A nanobody against a DUF2267 domain-containing protein

The nanobody in this tutorial covers a mostly helical surface of a DUF2267 domain-containing protein. Leucines and phenylalanines from two stretches of the target chain form a hydrophobic patch there, accompanied by glutamates, glutamines and a loop arginine. All structures and binding effects described here are computed, and none comes from a laboratory measurement.

Target sequence: MQDELTAAIAEDLGINGLPPKEQQELITQFGEVALKAATLAVFEKLVPEKRDEFAKLAGAGDANALKVFLDHEVPAHETVVKAAVADEIKRFKDFQSRDAV

Starting nanobody sequence: EVQLVESGGGLVKPGGSLRLSCAASGFTLGIYVMAWFRQAPGKEREFVSAILLLGNTYYADSVKGRFTISRDNAKNSLYLQMNSLRAEDTAVYYCAAVSPFGSSRFRPENFSYWGQGTLVTVSS

The two are predicted to dock like this:
């Protein structure tokens, strides 16, 4: 799953033509940005009373506990994350592929 | 350590030309959004030009047709060719960089890395 996602992200960003080192640097930067965007998108779907618990669980790094929490508090969280990642890819592509000068 | 170091500033008469350089170290310049900003005395830092990851270029209206941004990824360097210089081009010029995954606005607060600046004076 992660390897397939990484390859899909590189293709979706349109960076396959770059040297491998540059691709890896961009994918690392994208991963950081996409994670922040996805986290914020999920955070914004939470009722205010649950946001502190989300922050604690996210910081603790217990992926299973976080998934259980999000399954209950934000049932559509996987869709929200997917949309946030797709939006970041679109934003990057739109920014980079404006009309040629 | 990330560094951007500008050079090429100086005194030039109106109508003259200068070429600014910006040497980057500690990161790969070719995968960043690179830009030139300038700041005249008593004024806010303003956008001059940018070059994006895939090579598209942008210019402030006040410099279009006179300034040309370019880069050399092999030398990890950014350039600004300034022609037909005018007194209002007098400023400290700054090289700046930001991740291509950030904001698409060319405002100073959106850029992460900055050089020290190089002074360009256009005077008779």
């Amino acid at each position: 799953m992660q390897d397939e996602l990484t390859a899909a992200i590189a293709e979706d960003l349109g960076i396959n033509g770059l040297p491998p080192k540059e691709q890896q640097e961009l994918i690392t930067q994208f991963g950081e940005v996409a994670l922040k965007a996805a986290t914020l998108a999920v955070f914004e779907k939470l009722v205010p009373e649950k946001r502190d618990e989300f922050a604690k669980l996210a910081g603790a790094g217990d992926a299973n506990a976080l998934k259980v929490f999000l399954d209950h508090e934000v049932p559509a969280h996987e869709t929200v994350v997917k949309a946030a990642v797709a939006d970041e890819i679109k934003r990057f592509k739109d920014f980079q592929s404006r009309d040629a000068v | 350590e990330v560094q951007l170091v500008e050079s090429g500033g100086g005194l030039v008469k109106p109508g003259g030309s200068l070429r600014l350089s910006c040497a980057a170290s500690g990161f790969t310049l070719g995968i960043y959004v690179m830009a030139w900003f300038r700041q005249a005395p008593g004024k806010e830092r303003e956008f001059v030009s940018a070059i994006l990851l895939l090579g598209n270029t942008y210019y402030a209206d006040s410099v279009k047709g006179r300034f040309t941004i370019s880069r050399d990824n092999a030398k990890n360097s950014l350039y600004l060719q300034m022609n037909s210089l005018r007194a209002e081009d007098t400023a400290v010029y700054y090289c700046a960089a930001v991740s291509p995954f950030g904001s698409s606005r060319f405002r100073p607060e959106n850029f992460s890395y900055w050089g020290q600046g190089t002074l360009v004076t256009v005077s008779s």

Residues are numbered sequentially along each chain, without an antibody numbering scheme. In the starting model, the binder's CDR1 loop lies against target Glu22, Glu25 and Leu26, CDR2 runs along target Gln96 and Arg98, and CDR3 covers target Gln29, Phe92 and Phe95. Each variant is compared with the parent sequence, meaning the best design so far, and its mutations carry forward only if the predicted effect is positive.

1. Binder Tyr32, in CDR1, only grazes target Gln29. What happens when Y32D puts an aspartate there? Prediction: The effect is negative, and the variant cannot be placed reliably on the target. The ring may support the loop, or a negative charge may be unwelcome near the target's glutamates.

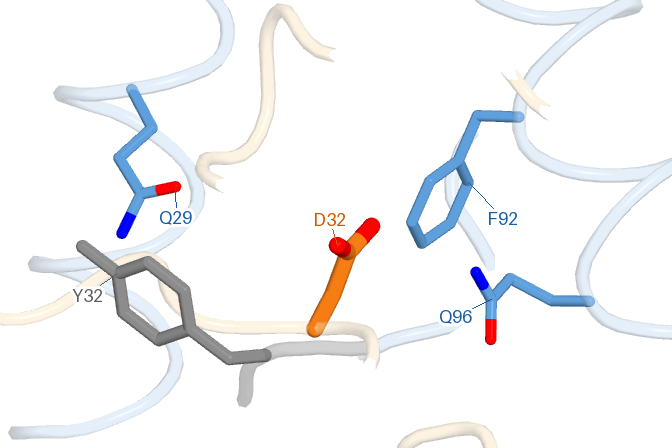
Y32D laid onto the parent's pose near target Gln29, Phe92 and Gln96, with the old side chain gray, the new one orange and target residues blue. In every panel, a dashed line is a polar contact in that particular model; the text goes by what most predictions agree on, which may be fewer bonds.

2. Binder Ile31, also in CDR1, rests against target Glu22, Glu25 and Leu26. How does the polar side chain of I31Q fare among them? Prediction: The mutation has a negative effect. No dependable model of the complex emerges, but glutamine may be too long and polar for a spot beside target Leu26.

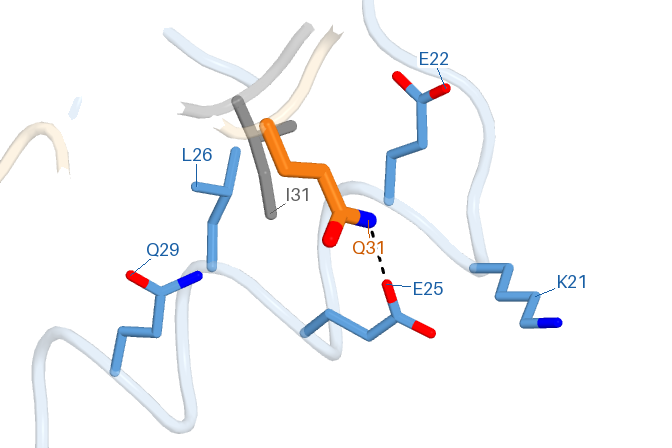
I31Q with target Glu22, Glu25, Leu26 and Gln29.

3. In CDR3, binder Phe101 sits among target Leu13, Leu26, Gln29, Phe30, Val33 and Phe92. What does F101K do? Prediction: Its effect is negative, leaving the binding geometry uncertain. Lysine probably fills this largely hydrophobic pocket poorly, and burying its charge would be costly.

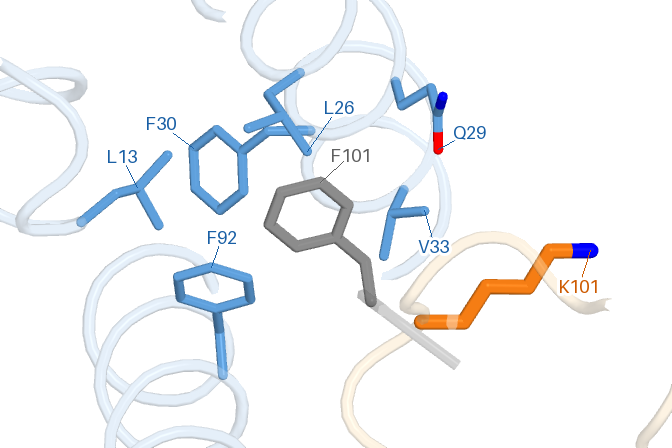
F101K overlaid on the parent's pose, among target Leu13, Leu26, Phe30, Val33 and Phe92.

4. What if I31G removes the binder side chain that touches target Glu22, Glu25 and Leu26? Prediction: The effect is about neutral, so the parent sequence stays. The backbone of Gly31 makes a hydrogen bond to target Gln29, while the isoleucine's packing and a hydrogen bond from binder Thr28 to target Glu25 disappear. The gain and losses plausibly cancel.

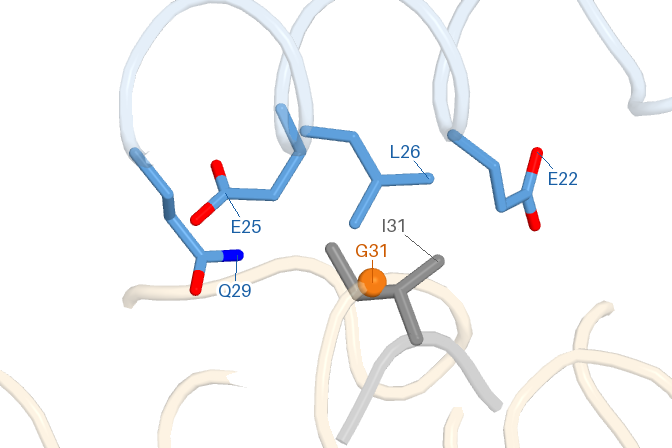
I31G with target Glu22, Glu25, Leu26 and Gln29.

5. Binder Ser104, in CDR3, lies against target Phe95. Does trading its hydroxyl for an amide, S104N, matter? Prediction: The effect is positive, and this variant becomes the parent sequence. Asn104 touches the same phenylalanine, so that contact alone does not explain the gain.

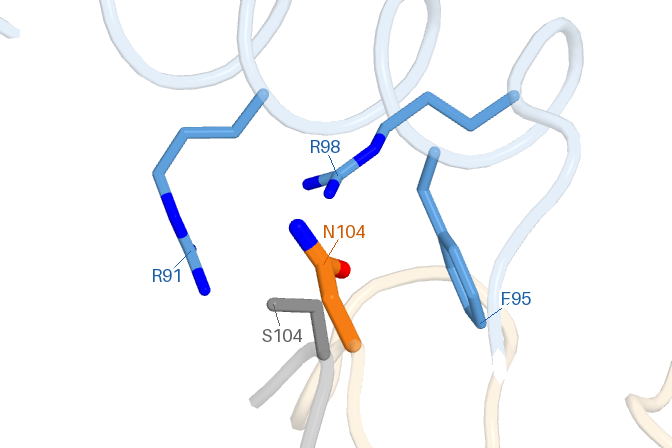
S104N with target Arg91, Phe95 and Arg98.

6. In this parent, binder Ile31 still meets target Glu22, Glu25 and Leu26, and Tyr58 in CDR2 contacts target Asp99 and Ala100. What follows from shrinking both with I31A/Y58H? Prediction: Together they have a positive effect, and both carry forward. Ala31 touches target Leu26 and hydrogen-bonds through its backbone to target Gln29. His58 lies against target Arg98 and Ala100 and bonds to the Arg98 backbone. Elsewhere, binder Tyr32 settles against target Gln29, the binder's Leu53 backbone bonds to target Gln96, and binder Asn56 bonds to the target's Arg98 backbone. Smaller side chains may let the loops sit closer, though this variant cannot separate the two mutations.

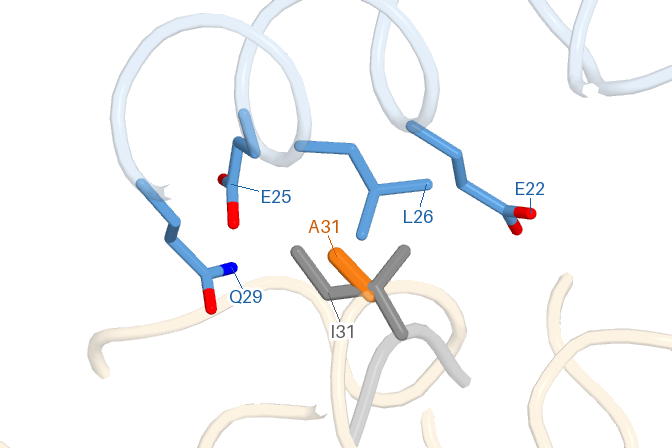
I31A with target Glu22, Glu25, Leu26 and Gln29.

7. Binder Leu53, in CDR2, contacts target Leu26, Phe92 and Gln96, and its backbone hydrogen-bonds to that glutamine. How does L53H compare? Prediction: The effect is strongly negative. His53 reaches the same residues and also bonds to target Gln96, but binder Asn56 loses its bond to target Arg98, and binder His58 its packing there. A polar ring beside hydrophobic residues may shift the rest of CDR2.

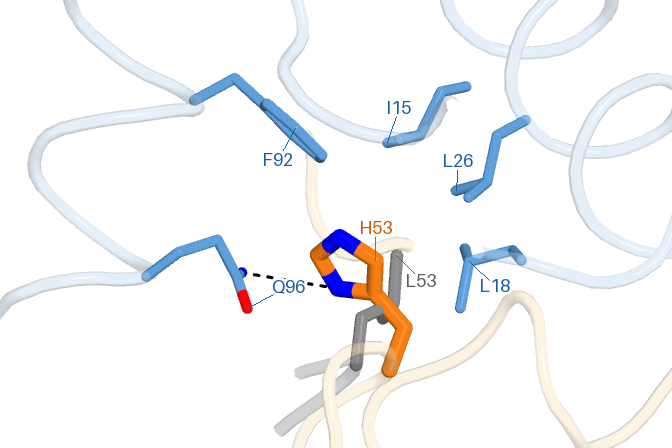
L53H with target Leu18, Leu26, Phe92 and Gln96.

8. Binder Pro100, in CDR3, nestles against target Leu26 and Phe92. What comes of offering them an aromatic ring through P100F? Prediction: A large negative effect results, with no trustworthy placement of the binder. Proline probably both fits the available space and holds the loop in shape beside binder Phe101.

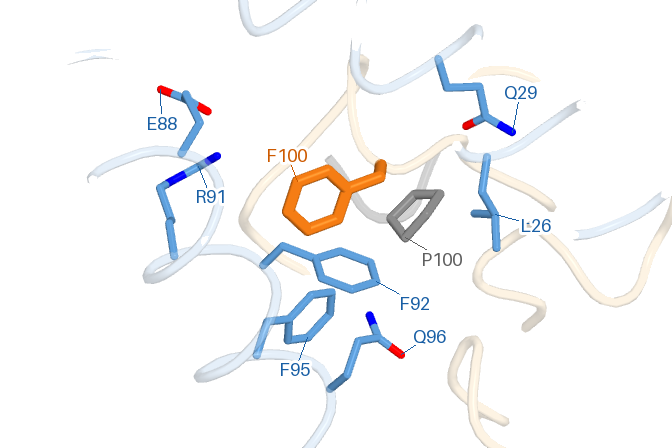
P100F superimposed on the parent's pose, near target Leu26, Gln29, Phe92 and Phe95.

9. Binder Asn104 now touches target Phe95 and makes a backbone hydrogen bond to target Arg98. How does N104F change things? Prediction: The effect is strongly negative. The model settles on no clear arrangement, and a reasonable inference is that this position has room for asparagine but not for a bulky ring.

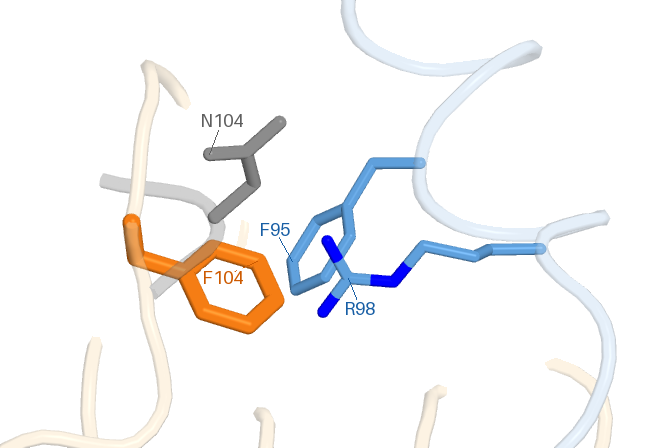
N104F laid onto the parent's pose, beside target Phe95 and Arg98.

10. In CDR2, binder Asn56 hydrogen-bonds to the backbone of target Gln96 and Arg98. N56Q keeps the amide and adds a methylene group, so what should we expect? Prediction: The effect is negative. Gln56 only brushes target Gln96, Ser97 and Arg98, and binder Leu52, His58 and Lys64 lose contacts too. Hydrogen bonds to a backbone need precise geometry, which the longer side chain likely misses.

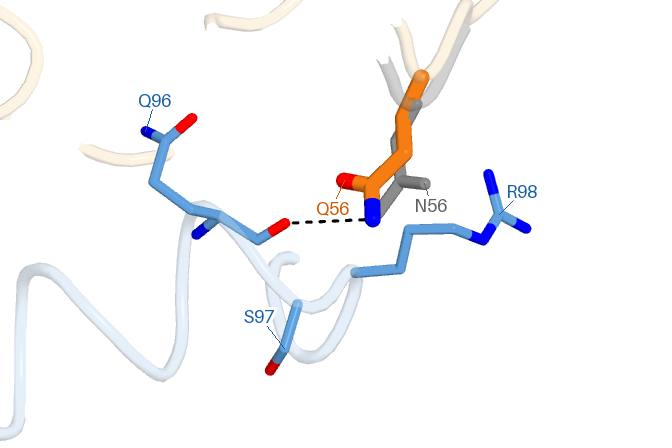
N56Q with target Gln96, Ser97 and Arg98.

11. Binder Gly30, in CDR1, hardly reaches target Glu22, while binder Pro100 sits on target Leu26 and Phe92. What is the result of G30S/P100D? Prediction: The pair has a strongly negative effect, and its contacts cannot be assigned with confidence. A charge in place of proline against hydrophobic residues is a plausible cause, but the serine may contribute.

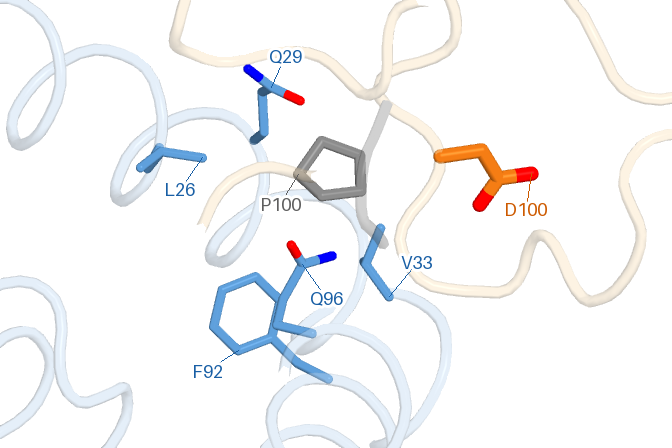
P100D overlaid on the parent's pose, near target Leu26, Gln29 and Phe92.

12. Binder Tyr32 now leans on target Gln29. How does an aliphatic replacement, Y32I, perform? Prediction: The effect is negative and large, with no convincing docked structure. Since aspartate and isoleucine both fare poorly here, the position probably depends on the shape or hydroxyl of tyrosine.

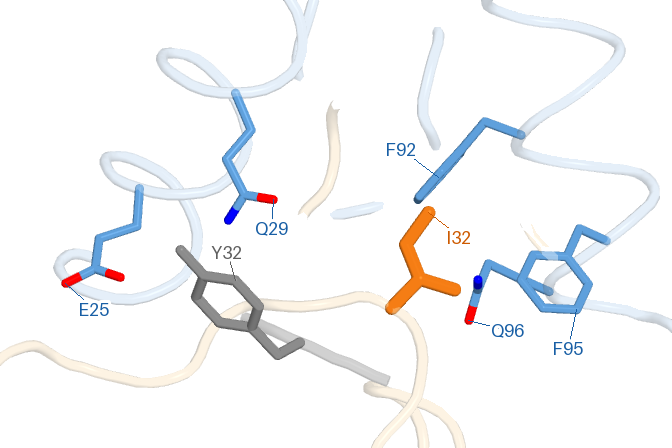
Y32I superimposed on the parent's pose, near target Glu25, Gln29 and Phe92.

13. Binder Leu53 still touches target Leu26, Phe92 and Gln96. What happens when L53V shortens it? Prediction: The effect is positive, and Val53 joins the parent sequence. It keeps the contact with target Leu26 and the backbone bond to target Gln96. Neighboring binder Leu54 gains packing and its own backbone bond to that glutamine, and binder Thr28 reaches target Lys21, although binder Asn73 loses a bond to target Glu22. A compact hydrophobic residue may let CDR2 approach more closely.

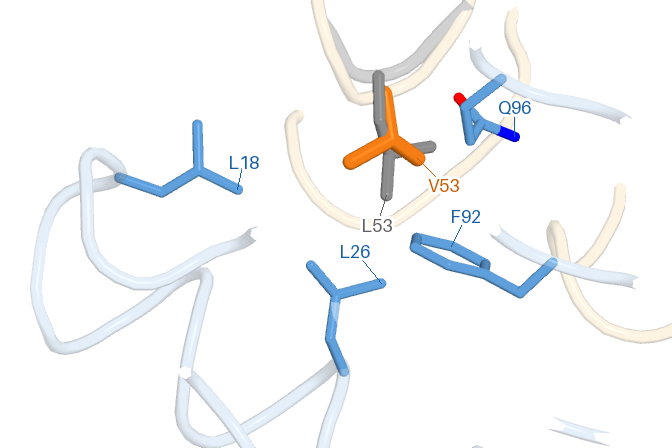
L53V with target Leu18, Leu26, Phe92 and Gln96.

14. The binder's own Val33, in CDR1, contacts target Phe95. What does V33K bring? Prediction: This mutation has a negative effect. Lys33 still touches target Phe95, so the contacts offer no explanation, though partly burying a charge may carry a cost.

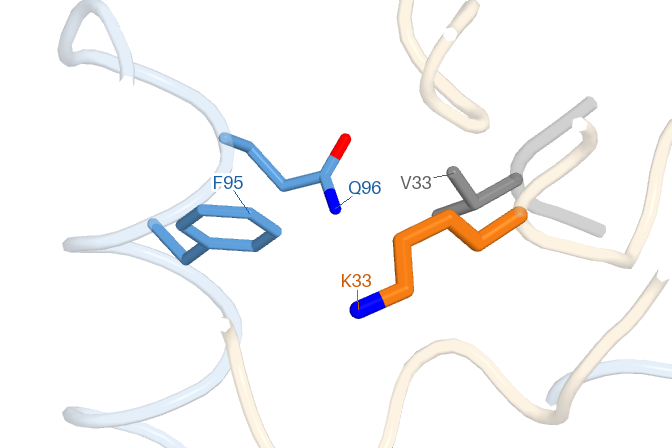
V33K with target Phe95 and Gln96.

15. Binder Ala31 lies against target Glu25 and Leu26, with its backbone bonded to target Gln29. How does restoring isoleucine, A31I, play out in this setting? Prediction: The effect is negative. Ile31 adds contact with target Glu22 but gives up the backbone bond, and binder Thr28 and Tyr32 rearrange their contacts. This isolates a preference for alanine over isoleucine. Alanine seems to combine packing on target Leu26, which glycine lacks, with a close backbone approach that larger residues hinder.

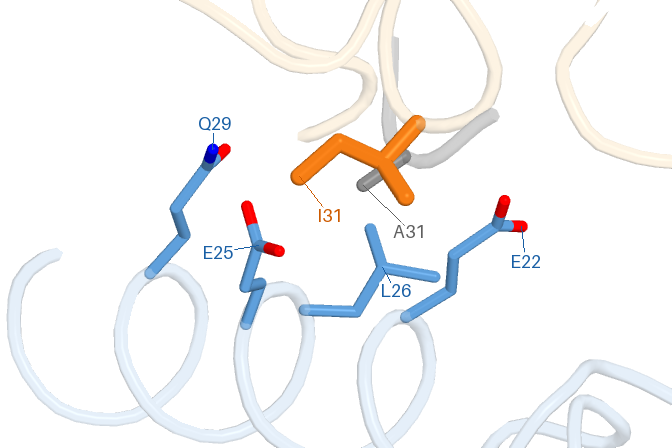
A31I with target Glu22, Glu25, Leu26 and Gln29.

16. In CDR2, binder Leu54 touches target Leu18 and Gln96, with a backbone bond to the latter, and binder His58 rests on target Arg98. What does L54I/H58F do? Prediction: The combined effect is negative. Ile54 keeps its interactions with target Gln96 but loses target Leu18, Phe58 spreads over target Arg98, Asp99 and Ala100, and binder Tyr32 stops packing against target Glu25. The lost hydrophobic contact may matter, but either mutation could be responsible.

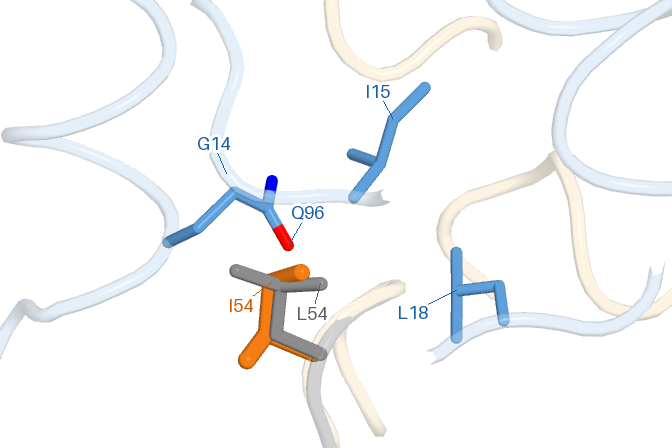
L54I with target Gly14, Ile15, Leu18 and Gln96.

The best design overall is variant 13, which carries I31A/L53V/Y58H/S104N. It is predicted to be far better than the starting nanobody, and its interface is modelled with moderate confidence.

Final sequence: EVQLVESGGGLVKPGGSLRLSCAASGFTLGAYVMAWFRQAPGKEREFVSAILVLGNTHYADSVKGRFTISRDNAKNSLYLQMNSLRAEDTAVYYCAAVSPFGSNRFRPENFSYWGQGTLVTVSS

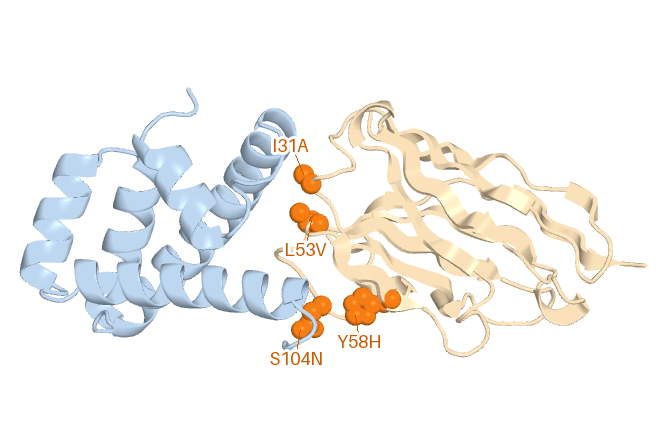
The final complex, with the target pale blue, the binder pale orange and the side chains that differ from the start as orange spheres.

Against this target, the predictions favor a hydrophobic center. Binder Phe101 fills the pocket around target Leu26, Phe30 and Phe92, with the rigid binder Pro100 beside it. Binder Val33, Leu52 and Phe106 gather around target Phe95, joined by a modest polar side chain, preferably asparagine, at position 104.

Around that center, they favor compact residues that leave room for hydrogen bonds: alanine at binder position 31, whose backbone meets target Gln29, and valine at 53, whose backbone joins that of binder Leu54 in meeting target Gln96. Tyrosine is preferred at binder position 32 and asparagine at 56, while histidine at 58 is supported only in combination. The changes to avoid are charges at binder positions 32, 33, 101 and probably 100, bulky rings at 53, 100 and 104, and longer side chains at 31 and 56.